Biochemist: A phenylalanine stands out among the leucines and valines of this largely helical site on the minor tail protein.

The target is: MWPELFGMFGGIAGTGGLAVVMWQSVFRPKVPQITETEAVQKLSAAIREEIRKENAELRKRMEVVVTAVVGLVDLLDDLFPKITGLTDEERIALRHKINLAKLTT

The starting 93-residue minibinder is: SILAFLKALLVIAKALLLNVKTQLKEAKLIQELGPPDPETDDNIKDLEKIIKILKLAIKILKELYKKIDKKKKKNDDDDDDDDDDIIIDIDID

Backbone model:
């Protein structure tokens, strides 16, 4: 969803800002004696948790595209022997490139 | 036709490449704005690998298209309906 893509970029910056605001709002009224070190540790943990979530979502979207890319490369591999009109040298060079693409996936 | 099929695959491959490049920009933004995280680095590495594969696939498709298209033009001007609109060197032998 495209607004969510923009939201993720702005959300990283906005999430960091939101985490800071929520940290100050939550900790100041509830625990007025929190030390600076403890507050920094909680902010750092919140930021790391948000980054973990965003990386996981990115990984999910990446896996969908990987499936399509693997399918494309497999289709090239299946199609290539059926193409005629190539010289033996052209056929060998392109087969090598197709094999490289398959190995890399 | 085979040329039409290859062009369709090129369109698909280029669309996938654009999608992966957009994801890479997102991953690099996460890396830039967040603390260091090995998972972000792994995502960037994987996305760059996928881009390399897609660029190779596009190159293969372009080379195939070009070779088949050029051979078709050389062997036969099937649409060489030289009505007077296009002057074509005719080899009588």
């Amino acid at each position: 969803m495209w607004p969510e893509l923009f939201g993720m970029f702005g959300g990283i910056a906005g999430t960091g800002g939101l985490a800071v605001v929520m940290w100050q709002s939550v900790f100041r009224p509830k625990v007025p004696q929190i030390t600076e070190t403890e507050a920094v540790q909680k902010l750092s943990a919140a930021i790391r948790e948000e980054i973990r979530k965003e990386n996981a979502e990115l990984r999910k979207r990446m896996e969908v595209v990987v499936t399509a890319v693997v399918g494309l490369v497999d289709l090239l591999d299946d199609l290539f022997p059926k193409i005629t009109g190539l010289t033996d040298e052209e056929r060998i060079a392109l087969r090598h490139k197709i094999n490289l693409a398959k190995l890399t996936t | 036709s085979i040329l039409a099929f290859l062009k369709a695959l090129l369109v698909i491959a280029k669309a996938l490449l654009l999608n992966v490049k957009t994801q890479l920009k997102e991953a690099k933004l996460i890396q830039e704005l967040g603390p260091p995280d090995p998972e972000t680095d792994d995502n960037i590495k994987d996305l760059e690998k996928i881009i390399k594969i897609l660029k190779l696939a596009i190159k293969i498709l372009k080379e195939l298209y070009k070779k088949i298209d050029k051979k078709k033009k050389k062997n036969d001007d099937d649409d060489d309906d030289d009505d007077d609109d296009i002057i074509i060197d005719i080899d009588i032998d």

How do they meet?

Structural biologist: Two binder helices lie along the target, making hydrophobic contacts interspersed with salt bridges. Structures and outcomes alike are computed, with nothing measured in a lab. Each mutant is made from and compared with the current lead, initially the starting design.

Biochemist: How do binder substitutions L56V, L61W and E63T alter recognition?

Structural biologist: Predicted recognition worsens greatly. All lie in the second helix. L56 rests against target K97, L100 and A101, whereas the shorter valine only grazes K97. T63 loses the glutamate's salt bridge to target K97 and its contact with L94. W61 keeps the leucine's partner, target L76, so the losses around K97 are the likelier cause.

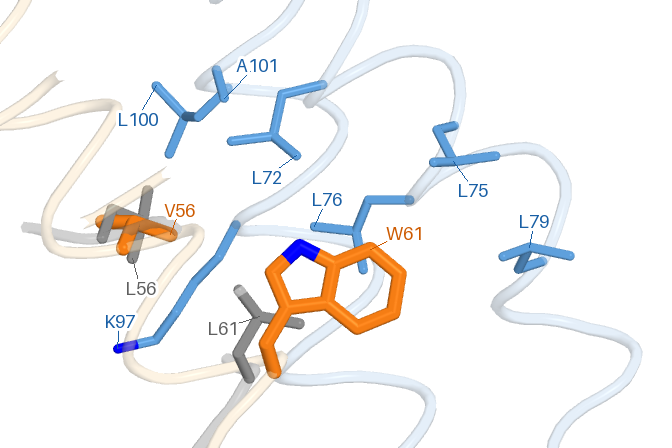
L56V and L61W near target L76, K97, L100 and A101, with old side chains gray, new ones orange and target residues blue. Throughout, dashed lines are the polar contacts of just the one model drawn; the text counts only contacts that most of the models share.

Biochemist: Do L56F and L64I improve complementarity?

Structural biologist: Yes, predicted binding improves, and this becomes the current lead. F56 retains target K97, L100 and A101, perhaps covering them better with its broad ring. Position 64 stays against target F80 but trades I83 for L94. Either substitution could be responsible.

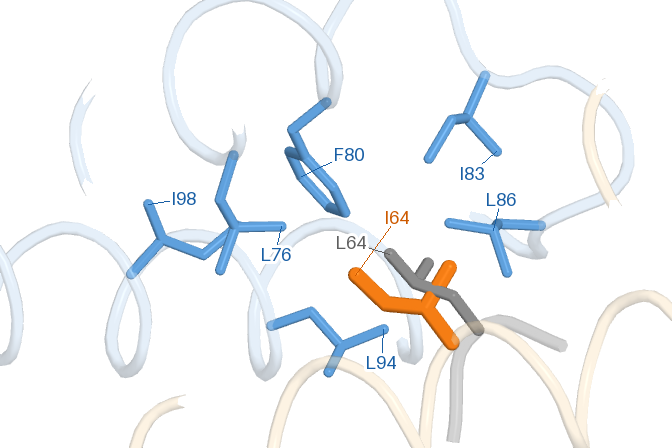
L64I among target F80, I83 and L94.

Biochemist: Rate L9F, D37F and N43D: helps, hurts, or neutral?

Structural biologist: Hurts, by prediction. F9 in the first helix adds target L76 to L72 and L75, and F37 in the loop adds target R48 to I51. D43 forms a salt bridge with target R59 but loses asparagine's hydrogen bond to the N55 backbone. Binder I2 and F5 also lose contacts, so the losses may outweigh the additions.

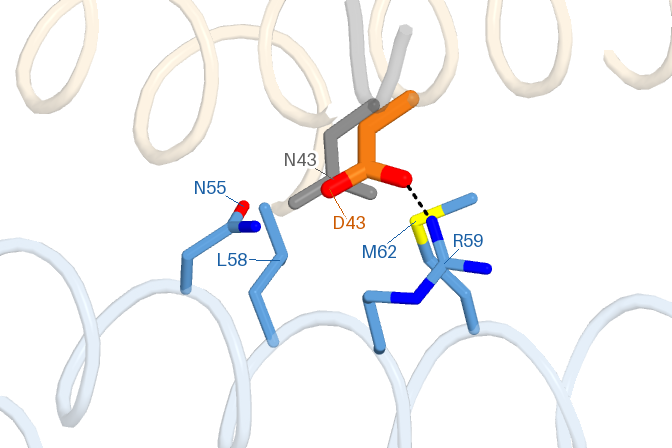
N43D beside target N55, R59 and M62.

Biochemist: Consider I60P with K71R. Does that raise, lower, or preserve binding?

Structural biologist: It lowers predicted binding sharply. R71 keeps the backbone hydrogen bond to target G85 and adds a salt bridge with E90. P60 retains target K97 and I98 but loses L76. Proline also lacks the amide hydrogen a helix needs, so it probably strains the second helix.

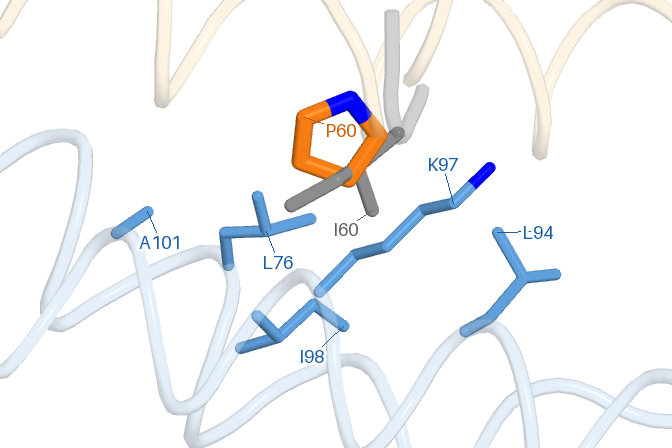
I60P near target L76, K97 and I98.

Biochemist: Before I put D42Y, I50Y and I60S on the order sheet, do they hurt binding?

Structural biologist: Yes, predicted binding suffers badly, and the binder shifts position. Y42 loses a faint contact with target R59, and Y50 keeps target V66 but loses M62. Where I60 nestles against target L76, K97 and I98, serine merely brushes L76 and L94. A small polar group probably suits that greasy patch poorly.

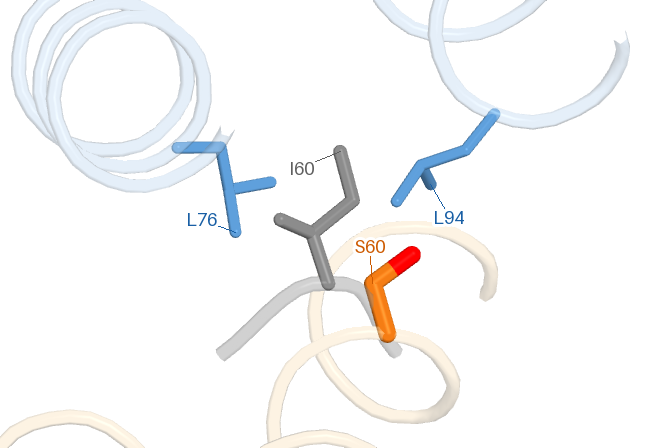
I60S near target L76 and L94, with the old binder overlaid on the new pose.

Biochemist: Verdict on L16M and N19W?

Structural biologist: Detrimental, as modelled. Position 16 swaps target A68 for L5. N19 hardly reaches target V65, while tryptophan meets M8, F9, R61 and V65 and hydrogen-bonds to the M8 backbone. However, binder V20 loses target V65, and binder Q23 and E26 lose target R61. The new contacts seem to displace established ones along the first helix.

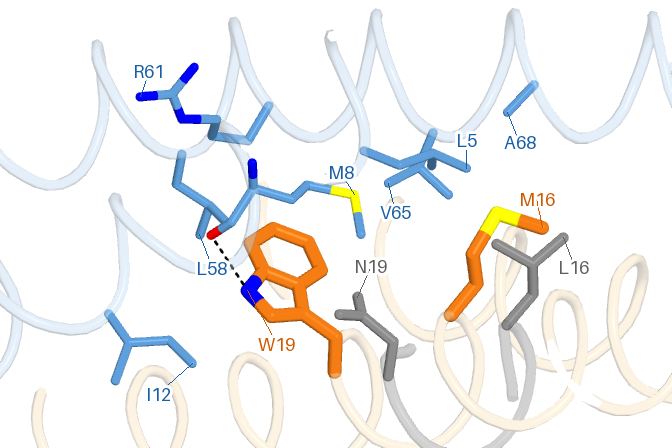
N19W and L16M among target L5, M8, R61, V65 and A68.

Biochemist: What happens to recognition with L6F and E63D?

Structural biologist: It is predicted to worsen severely. F6 firms up a marginal contact with target L79, but D63 loses target L94 and the K97 salt bridge, ending up near negatively charged E90. Aspartate is one carbon shorter than glutamate, which suggests that reach matters as well as charge. Binder I2 and F5 lose contacts too.

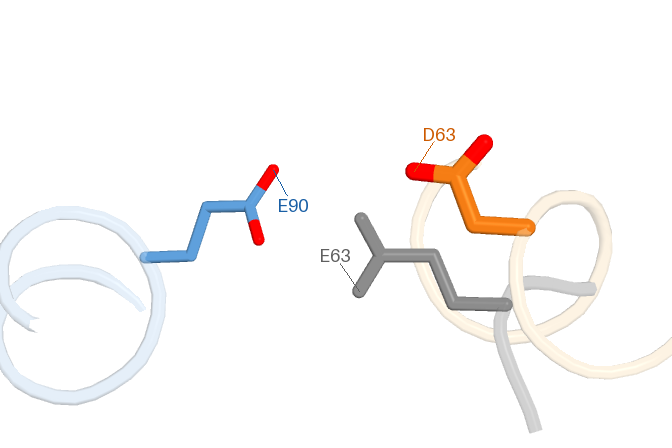
E63D near target E90, with the old binder overlaid on the new pose.

Biochemist: Do F5Y and N19Q make the surfaces more complementary?

Structural biologist: No, predicted binding is about unchanged, so the current lead stays. Y5 keeps target L79 but loses L75, while the longer Q19 settles against target V65, which asparagine only skims. These small first-helix changes may offset each other.

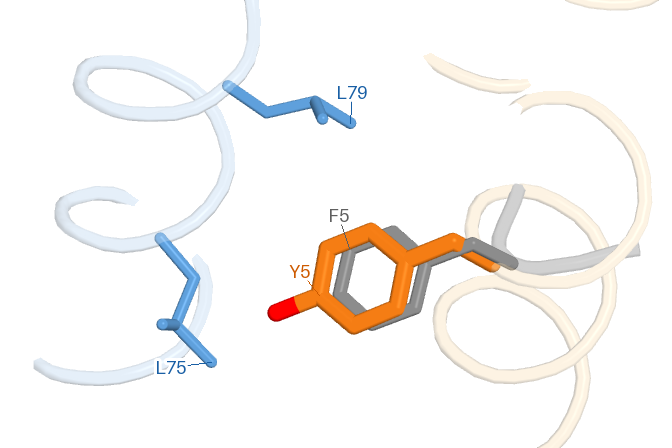
F5Y beside target L75 and L79.

Biochemist: How would you rate L33S, I50V and L54V?

Structural biologist: Neutral in the prediction, and not carried forward. Position 33 has no lasting target contact either way, and V54 retains target V69. V50 loses target M62 and only grazes V66, so some trimming appears tolerable here.

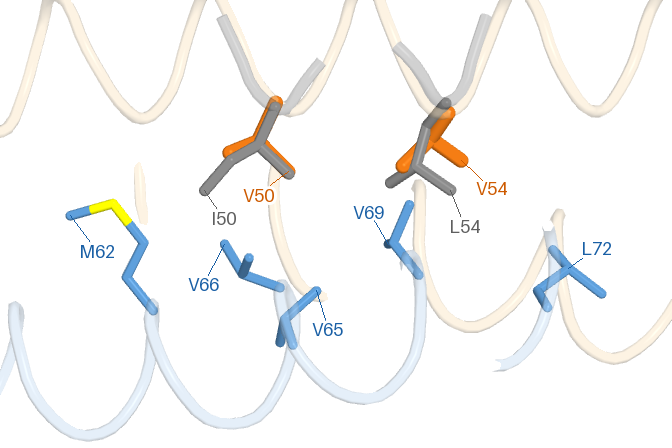
I50V and L54V near target M62, V66 and V69.

Biochemist: Take E26D and D42E. Is binding raised, lowered, or preserved?

Structural biologist: Predicted binding is preserved, and the current lead stands. D26 keeps the salt bridge to target R61, perhaps because the flexible arginine accommodates a shorter partner. Either acid at 42 scarcely reaches target R59.

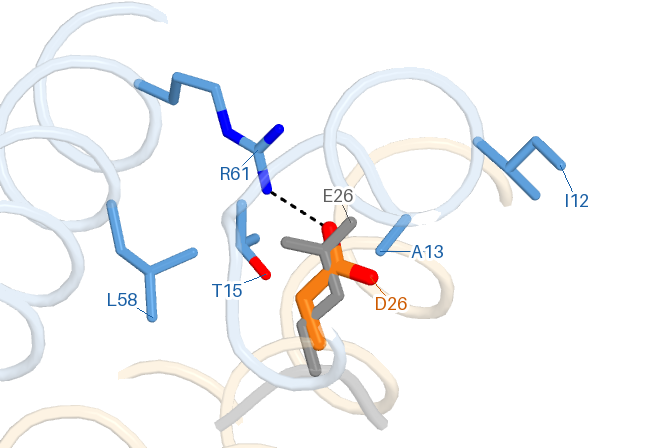
E26D beside target L58 and R61.

Biochemist: If I order L16Q, I30P and I68A, should I expect binding to suffer?

Structural biologist: Yes, the predicted loss is large. Q16 leaves target A68 and only brushes V65, P30 loses target I51 and E54, and A68 retains just a trace of the contact with target I83. Hydrophobic packing thins across both helices, and proline may also distort the first.

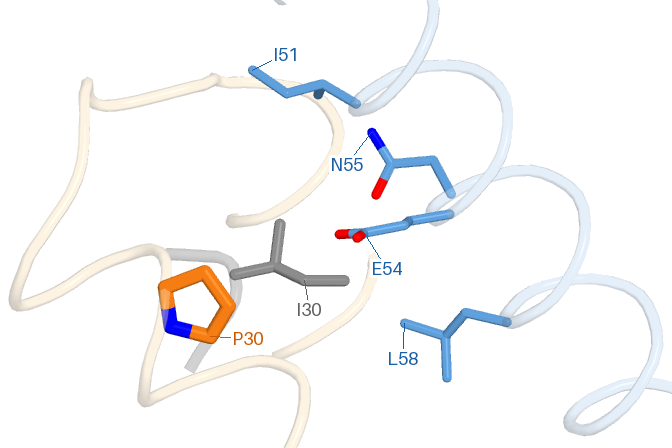
I30P near target I51 and E54.

Biochemist: Your verdict on I60F and E63N?

Structural biologist: Strongly detrimental, as computed. F60 keeps target L76 but exchanges K97 and I98 for F80, I83 and L94. Uncharged N63 loses target L94 and the K97 salt bridge. Both positions thus release K97, which the ring's new packing apparently cannot make up for.

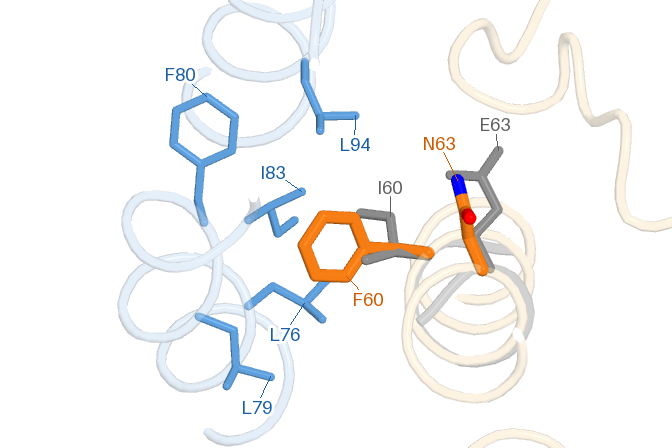
I60F and E63N near target L76, F80, I83 and L94, with the old binder overlaid on the new pose.

Biochemist: How do V20I, F56Y and K67P change recognition?

Structural biologist: Predicted recognition becomes far worse. I20 still meets target V65, but Y56 loses target K97 and only skims L100 and A101. P67 gives up target L86, L94 and the E90 salt bridge. Helix disruption by proline or a poorly placed tyrosine hydroxyl could each contribute.

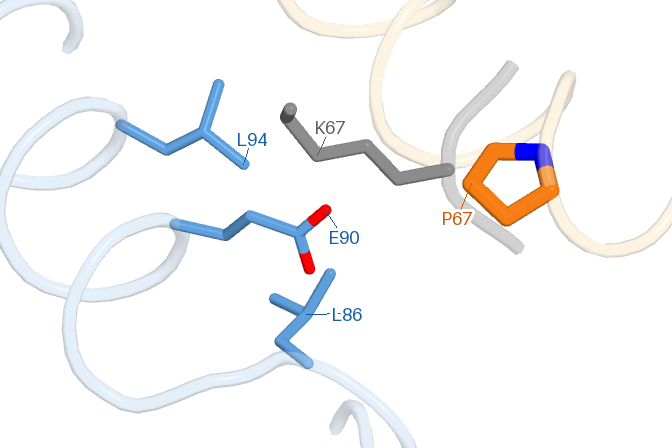
K67P near target L86, E90 and L94.

Biochemist: Do I50L, A57L and K67L improve complementarity?

Structural biologist: Yes, predicted binding improves, making this the current lead. A57 has no lasting contact, whereas leucine reaches target L72 and V73, plausibly filling a hydrophobic gap. L50 keeps target V66 and trades M62 for V65. L67 stays against target L86 and E90, losing L94 and the salt bridge. That bridge seems dispensable here, though no single substitution can be credited with the gain.

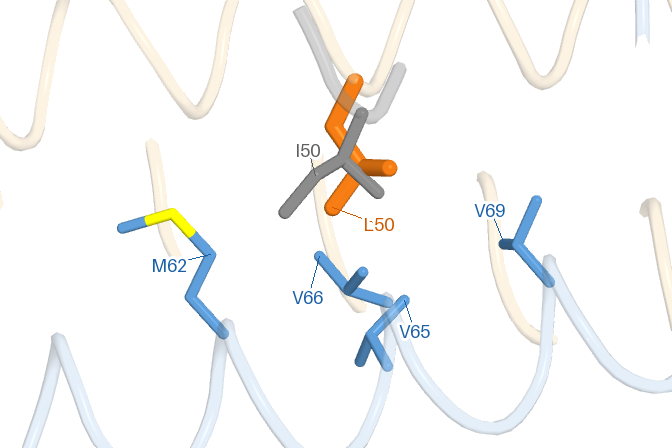
I50L among target M62, V65 and V66.

Biochemist: L9Y with I53L: helps, hurts, or neutral?

Structural biologist: Neutral, as modelled, so neither is kept. Y9 engages target L72, L75 and L79, where leucine only brushes the first two. L53 adds target V69, A101 and T105 to T104. The contacts do not explain the lack of benefit.

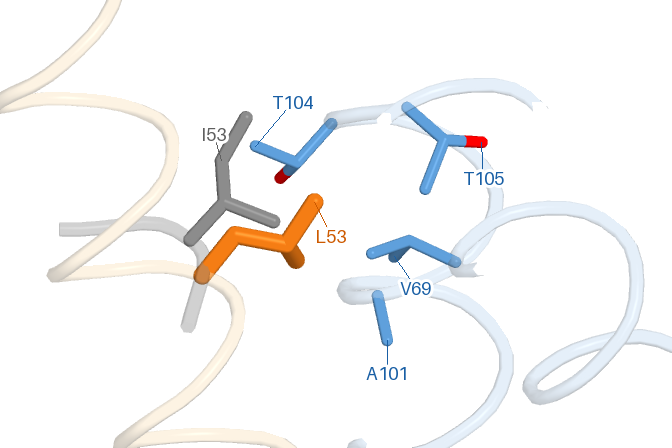
I53L among target V69, A101, T104 and T105.

Biochemist: Consider N19I and D42Q. Do they raise, lower, or preserve binding?

Structural biologist: They preserve predicted binding and are not adopted. Position 19 still grazes target V65 while losing a faint contact with M8, and 42 remains at the fringe of target R59. Both probably sit too far out to matter much with these side chains.

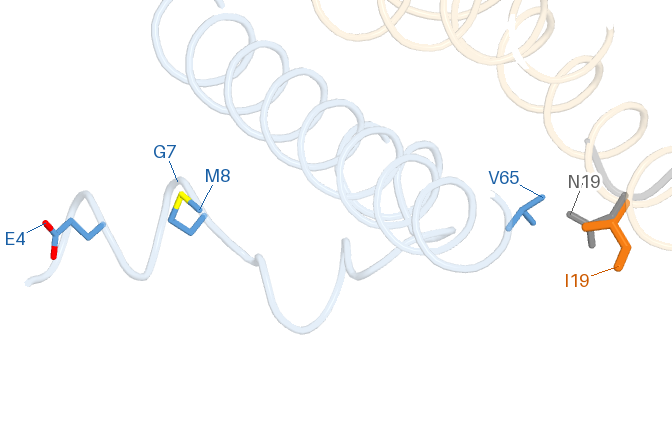
N19I near target M8 and V65.

Biochemist: Which design is best overall?

Structural biologist: The predictions favor the one carrying I50L, L56F, A57L, L64I and K67L. It ranks above the start, and its interface is modelled with confidence.

Its sequence is: SILAFLKALLVIAKALLLNVKTQLKEAKLIQELGPPDPETDDNIKDLEKLIKILKFLIKILKEIYKLIDKKKKKNDDDDDDDDDDIIIDIDID

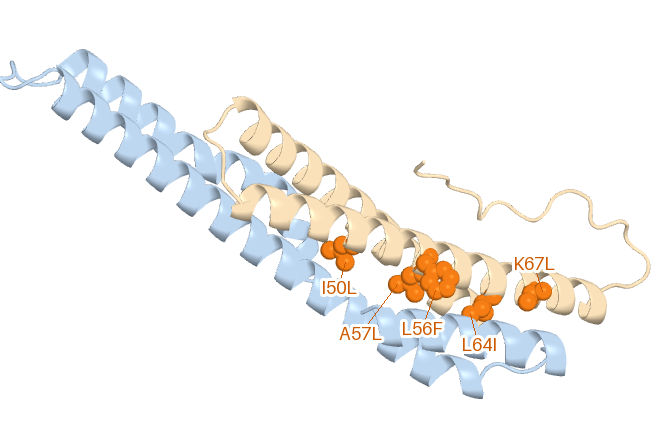
The whole final complex, with the target pale blue, the binder pale orange and side chains that differ from the start as orange spheres.

Biochemist: What does this target want from a binder?

Structural biologist: The predictions favor a continuous hydrophobic face on the second helix: L50 against target V65 and V66, F56 against target K97, L100 and A101, L57 against target L72 and V73, I60 against target K97 and I98, I64 against target F80 and L94, and L67 and I68 against target L86 and I83. On the first helix, they favor keeping L16 and I30 on target A68 and I51.

Among polar contacts, they favor a full-length glutamate at 63 for target K97 and an asparagine at 43 for target N55 and R59. Either acid at 26 can pair with target R61, while 33 and 42 look tolerant.

They disfavor prolines in the helices, small or polar replacements at 56 and 60, and added bulk that displaces existing contacts. Every mutant altering I60 or E63 fares far worse, though each carries other substitutions too, so these preferences remain inferences.